# Single mutations in a minibinder against ribosomal protein uS15

The target was the small ribosomal subunit protein uS15 from Cyanophyceae, and the binder was a helical minibinder of 94 residues.

Target sequence: MALLQERKLEIFSEYQKHPTDTGSSDVQVALLTERVNQLTTHLKLHPKDFSSRRSLLKIIGQRKRLLAYVRNQDRAHYKQLIQSLGVRG

Starting binder sequence: MSLFEKFALEVEKAFNKYLDEFEKNPDDPKLRAKIKKESSKIFDKFYKQGLSLDDMADVGLDLDKMAQEGGIEGQLALIMKNALVDFIVEALSQ

Co-folded model of the target and the binder:
Amino acid sequence: MALLQERKLEIFSEYQKHPTDTGSSDVQVALLTERVNQLTTHLKLHPKDFSSRRSLLKIIGQRKRLLAYVRNQDRAHYKQLIQSLGVRG
Amino acid sequence: MSLFEKFALEVEKAFNKYLDEFEKNPDDPKLRAKIKKESSKIFDKFYKQGLSLDDMADVGLDLDKMAQEGGIEGQLALIMKNALVDFIVEALSQ
């Protein structure tokens, strides 16, 4: 499920605020989180869409790996990022 | 042991326990429903203890790999994976 261009611009605006080692990763985590939210809504309406069910697991895994990178670089920033996204850490 | 490691072990123990029953009558809808319900209780238990949905999804990917390998073990893994995806979707919808 593709993100709307307007939504991508909102995410870039919010998460591209700091030129740090993790700035690009913050945007990627935010984009993956938005995809997770959209897939979750879709799967409530279409629970037997097995391709989307597998995609959900893969996207969550991708986000976990990026979050591990962010946490390894700056644990305080990681805590702020997951709080901002509503991700349980 | 970390909470994630405890979760992975409990899922593995449950899988082996269910497999004993599942091999005898894999198409029994009551048994399939029981496995789904009991699996969901394990997921809920660890979620309430603070286990992240991201860690749960990793176990889901392992179950998905087993499901793709097929056979009786693959069919059981599919049931448990589907219960876990259902749990994750519901938790994300709150």

All structures and binding outcomes described here were predicted by computer, and none was measured.

The site was a largely helical face of the target that combined hydrophobic residues, including L43, L57 and I60, with many basic ones: K44, R53, R54, K58, R63 and K64. The starting binder met it mainly with helices 3 and 4, while binder Y47 in helix 2 reached R88 in a target loop. Each trial made one mutation in the incumbent, the best design up to that point, and was judged against it.

## 1. V89I

Binder V89, in helix 4, packed against target L43 and K44. Replacing it with isoleucine gave a design that scored above the starting binder and became the incumbent.

I89 touched the same target residues. Isoleucine keeps the branched, hydrophobic character of valine and adds one carbon, so it may have filled the space beside L43 and the aliphatic part of K44 more completely.

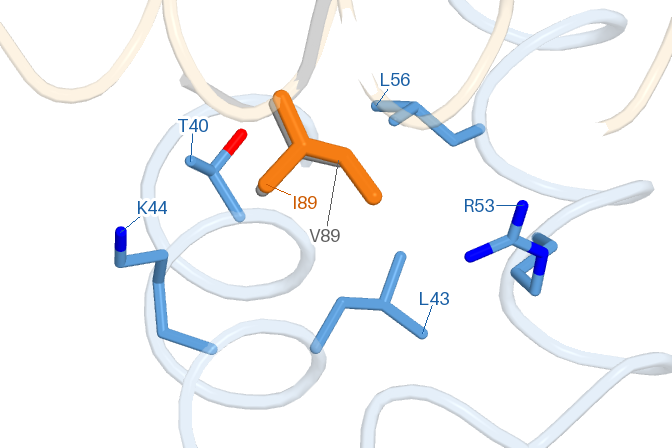
V89I with target T40, L43, K44, R53 and L56, showing the old side chain in gray, the new one in orange and the target residues in blue. Here and below, any dashes link polar atoms that lie close in one sampled model; only those that persist from model to model count as bonds in the text.

## 2. N25H

N25 lay in a binder loop and had no persistent contact with the target. The histidine variant scored about level with the incumbent and was not retained.

H25 also stayed clear of the target, which probably left its ring with no partner through which to affect the interface.

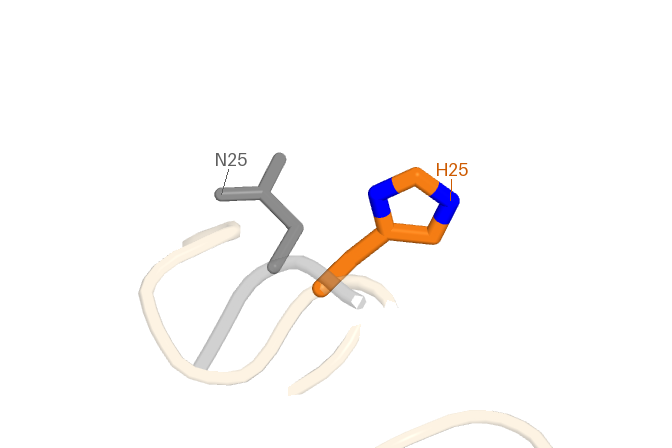
N25H, with no target residue near enough to be drawn.

## 3. N82Q

Binder N82, in helix 4, was hydrogen-bonded to target R53, both through a backbone group and separately. With glutamine in its place, the design scored above the incumbent, and N82Q was carried forward alongside V89I.

Q82 kept the hydrogen bonds to R53 and also packed against target F50. Glutamine carries the same amide as asparagine on a chain one methylene longer. That extra reach plausibly let it meet the aromatic ring while still satisfying the arginine.

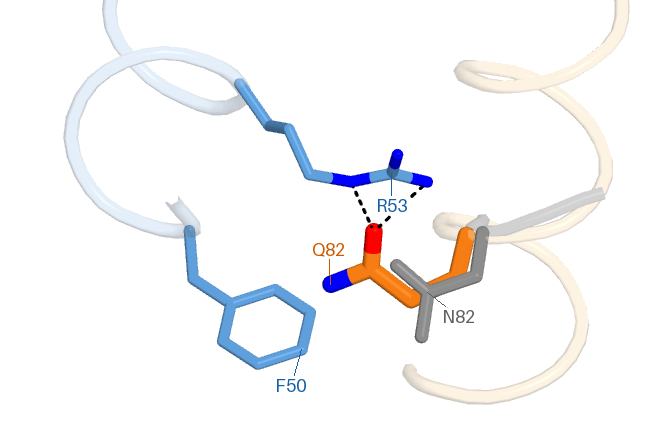
N82Q with target F50 and R53.

## 4. A33K

A33, in binder helix 2, did not engage the target. A lysine here scored on a par with the incumbent, so alanine stayed.

K33 found no target partner either. Added positive charge can be a liability against a basic surface, but this one was presumably too remote to matter.

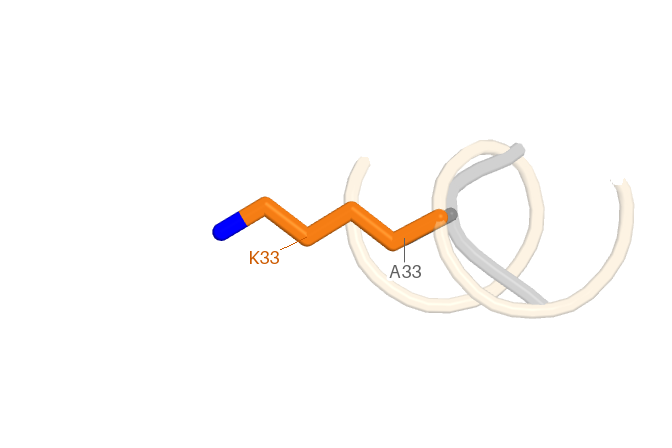
A33K, with no target residue within drawing range.

## 5. L92N

Near the end of helix 4, binder L92 packed against target V36 and T40. The mutation exchanged this hydrophobic side chain for a polar one of similar size. The variant scored above the incumbent and replaced it, so the design now carried V89I, N82Q and L92N.

N92 gave up the contact with V36, still packed on T40, and formed hydrogen bonds to target N37 and T40. Elsewhere, binder I89 gained packing against T40, while binder Y47 lost a hydrogen bond to target R88 but kept the backbone one. The likely explanation was that this patch of the target offered an amide and a hydroxyl, which asparagine could pair with and leucine could only cover.

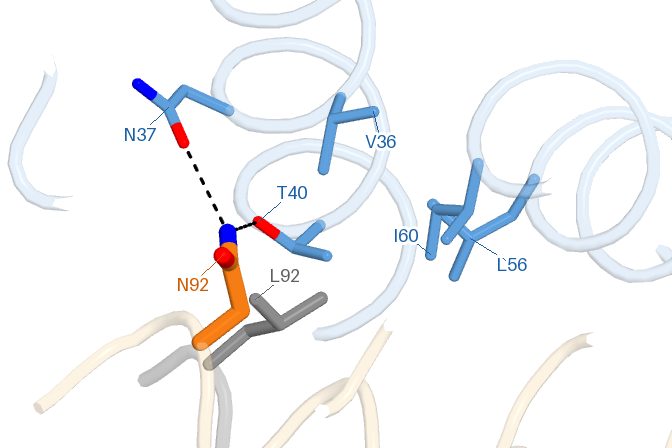
L92N with target V36, N37, T40, L56 and I60.

## 6. D58E

Binder D58, in helix 3, lay against target K64 and formed a salt bridge with it. Lengthening it to glutamate produced a design that scored much the same as the incumbent, and the mutation was dropped.

E58 only grazed K64, so conserving the charge did not conserve the salt bridge. The loss may have been tolerated because binder D55 already paired with the same lysine.

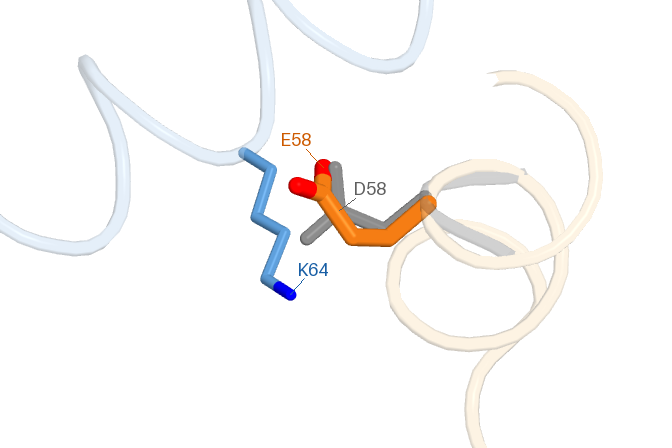
D58E with target K64.

## 7. N25H

The loop mutation N25H was applied again, now to an incumbent that included N82Q and L92N. Binder N25 still had no regular contact with the target. The variant scored roughly even with the incumbent and was set aside.

As before, H25 formed no lasting contact. The intervening changes in helix 4 had apparently given this loop no new role.

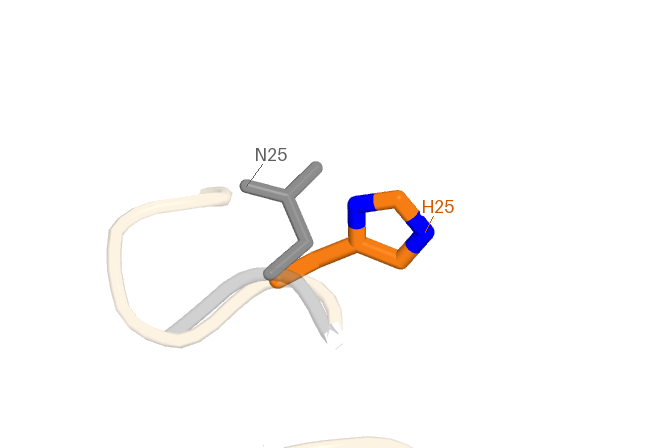
N25H in the updated binder, with no target residue close enough to appear.

## 8. Q68R

Binder Q68, in helix 3, made only marginal contact with target R54. An arginine at this position scored neither clearly above nor clearly below the incumbent, and it was not adopted.

R68 packed against R54, bringing two positive charges close together. The added packing may have offset the repulsion, or the position may have been too peripheral for either to count.

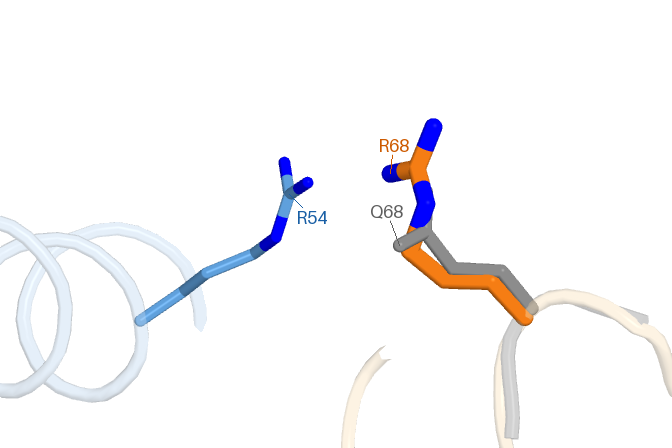
Q68R with target R54.

## 9. K34R

K34 sat in binder helix 2, out of steady contact with the target. When it was changed to arginine, the design scored level with the incumbent, which remained in place.

R34 likewise did not engage the target. Exchanging one basic residue for another away from the interface probably changed little that the target could sense.

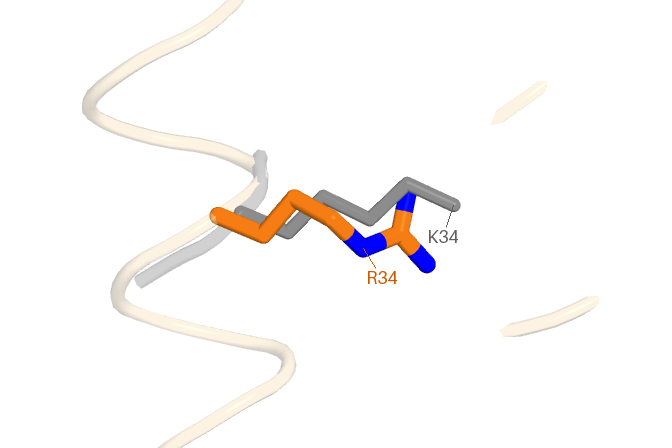
K34R, with no target residue near enough to be shown.

## 10. F43A

Binder F43, also in helix 2, had no stable contact with the target. Cutting its aromatic side chain back to a methyl group gave a variant that scored about the same as the incumbent. Phenylalanine was kept.

A43 made no target contact, but the interface shifted elsewhere: binder Q68 packed on target R54, and binder L51 lost a backbone hydrogen bond to target R88. That bond therefore appeared dispensable in this setting. The result did not establish whether the binder would fold as stably without the ring.

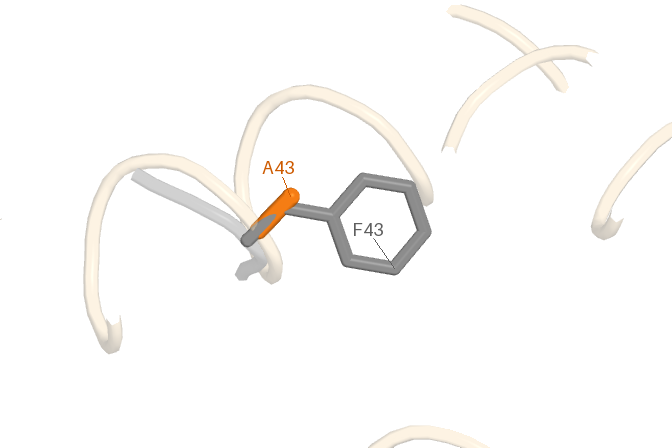
F43A, with no target residue close enough to be drawn.

## 11. D86Q

In helix 4, binder D86 formed a salt bridge with target R53, the arginine also held by Q82. The glutamine variant scored below the incumbent and was rejected.

Q86 scarcely reached R53. Binder Y47 regained a hydrogen bond to target R88, while L51 lost its backbone bond to that residue. Since the L51 bond had been lost without penalty in trial 10, the missing salt bridge was the more likely cause. A neutral amide can accept hydrogen bonds but cannot balance the charge of an arginine.

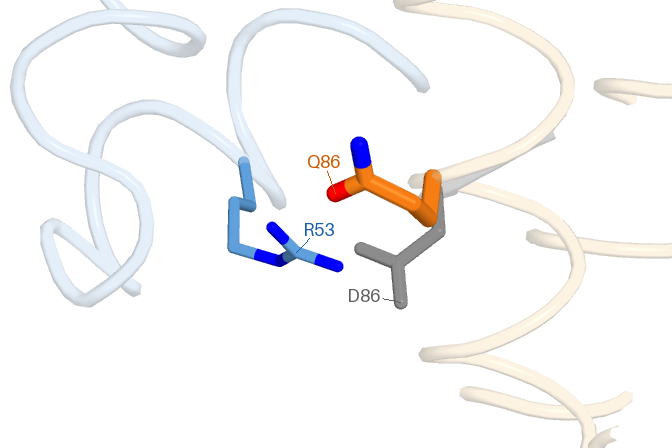
D86Q with target R53.

## 12. Q68E

This trial placed an acidic residue at binder position 68, where glutamine only brushed target R54. The design scored on a par with the incumbent, and Q68 was retained.

E68 formed a salt bridge with R54, yet this brought no clear predicted benefit. Neutral, positive and negative side chains had now performed alike here, which suggested that the position contributed little. Binder D64 already paired with R54, so a further acid may have been redundant.

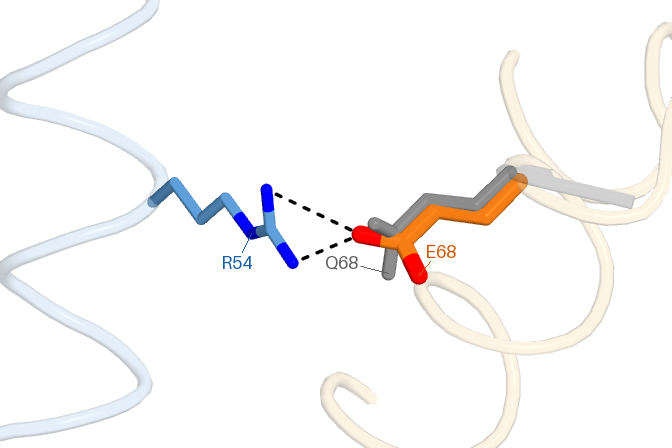
Q68E with target R54.

## 13. F4Y

F4, in binder helix 1, made no sustained contact with the target. Adding a hydroxyl to its ring, as tyrosine, left the design scoring about even with the incumbent. The mutation was not carried forward.

Y4 came just within reach of target K64, a contact that was probably too slight to matter.

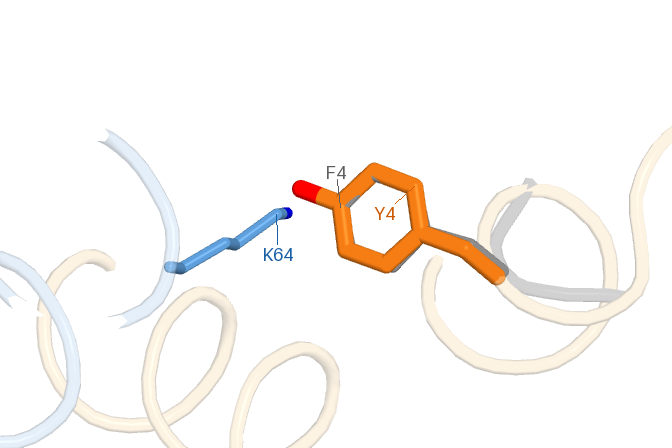
F4Y with target K64.

## 14. S52K

Binder S52, in the loop before helix 3, packed against target R88. With lysine there, the design scored below the incumbent, so serine stayed.

K52 formed a hydrogen bond to target Y78 and packed on target G89, but no longer rested on R88. Binder Y47 and L51 both lost their backbone hydrogen bonds to R88 as well. A long, positively charged side chain beside that arginine may have displaced the target loop, and the new contacts apparently did not compensate for the wider loss of hold on R88.

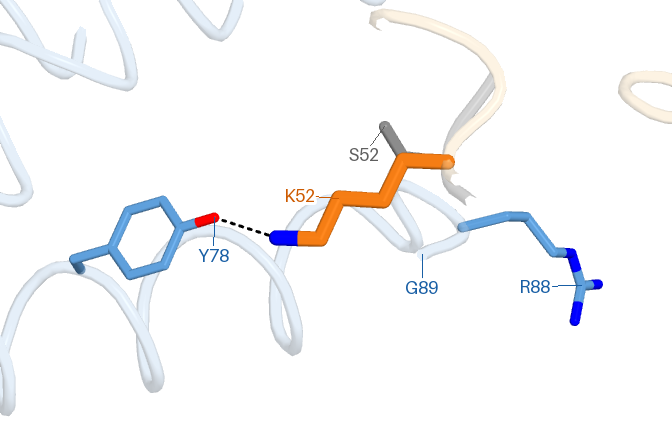
S52K with target Y78, R88 and G89.

## 15. D86H

Histidine was introduced at binder position 86, in place of the aspartate that formed a salt bridge with target R53. This variant scored far below the incumbent and was discarded.

H86 was left with only a glancing contact to R53. Like glutamine, histidine lacks the negative charge, which probably accounted for part of the drop. Its rigid ring may also have been harder to accommodate, although the contacts did not explain why it fared worse than glutamine.

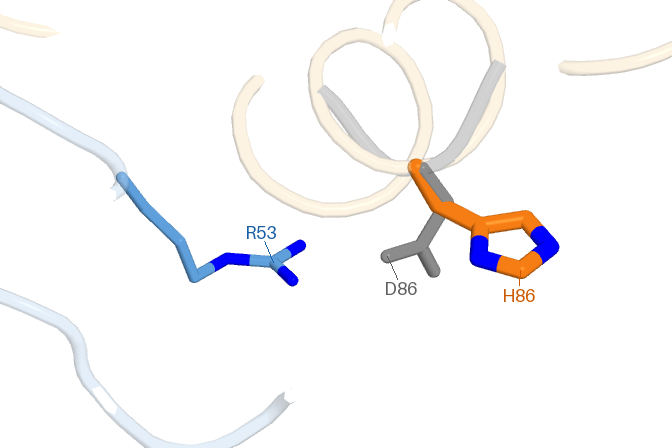
D86H with target R53.

## 16. D86Y

Binder D86, the acidic partner of target R53, was next replaced by tyrosine. The resulting design scored far below the incumbent, and aspartate was retained.

Y86 hardly contacted R53, and its neighbors were disturbed. Binder Q82 lost its packing on target F50 and a hydrogen bond to R53, and binder L51 lost its backbone bond to target R88. Binder I89 gained packing on target L56. All three replacements of D86 had removed the salt bridge and fared worse, the two rings most of all. This pattern suggested a need for negative charge and a poor tolerance of bulk.

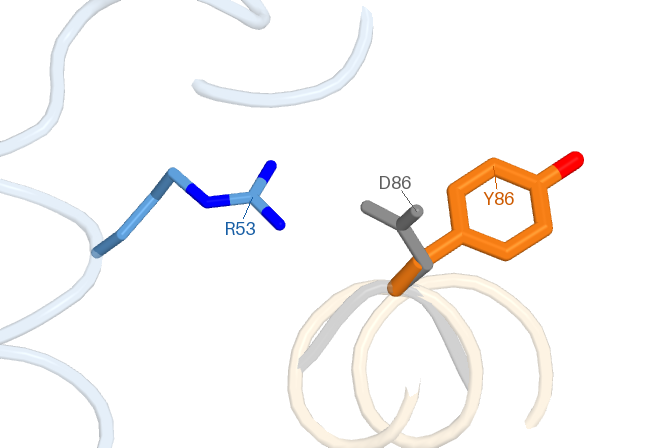
D86Y with target R53.

## 17. L53F

Binder L53, in helix 3, was in only faint contact with target I60. Changing it to phenylalanine gave a design that scored below the incumbent and was not kept.

F53 touched I60 just as lightly, so the contacts did not account for the decline. One possibility was that the larger ring fitted poorly within the binder itself.

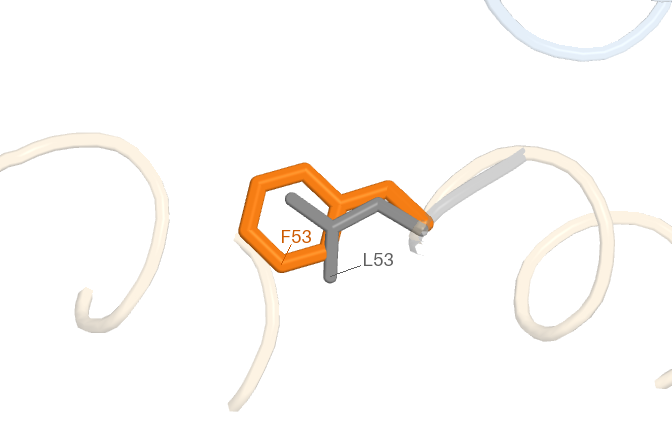
L53F, with no target residue near enough to be drawn.

## The best design and what the target favors

The best design came from trial 5 and carried V89I, N82Q and L92N, all in helix 4. It scored far above the starting binder, and its interface was predicted with confidence.

Final binder sequence: MSLFEKFALEVEKAFNKYLDEFEKNPDDPKLRAKIKKESSKIFDKFYKQGLSLDDMADVGLDLDKMAQEGGIEGQLALIMKQALVDFIIEANSQ

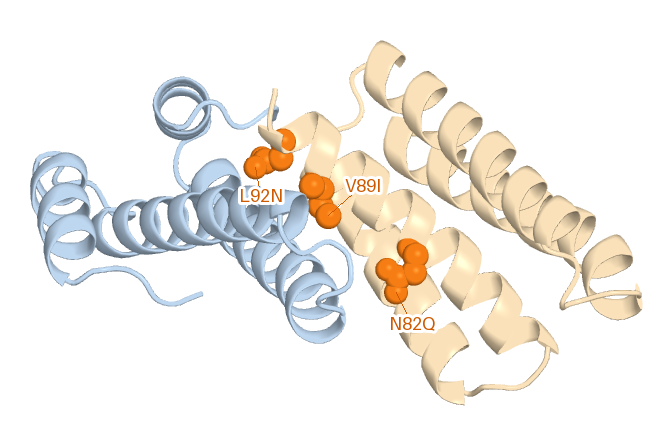
The whole final complex, with the target in pale blue, the binder in pale orange and the side chains that differ from the start as orange spheres.

The predictions favored a binder that matched both the hydrophobic and the polar parts of this basic surface, especially along helix 4. Target R53 was best served by aspartate at binder position 86 together with glutamine at 82, which also reached target F50. Isoleucine was preferred to valine at binder position 89, against target T40, L43 and K44. At binder position 92, asparagine hydrogen-bonded to target N37 and T40 was preferred to leucine.

The rest of the modelled interface included binder A57, L61 and V85 packing on the target's L57 and I60 patch. Salt bridges joined binder D54 to target R63, D55 and D58 to K64, D64 to R54, and E90 to K44. Of these binder residues only D58 was varied, so the importance of the others remained untested. Binder Y47, L51 and S52 held target R88.

The predictions argued against neutral replacements for binder D86, particularly rings, and against lysine at position 52 or phenylalanine at 53. They showed no clear gain from either charge at position 68, from a longer acid at 58, or from the mutations tried away from the interface.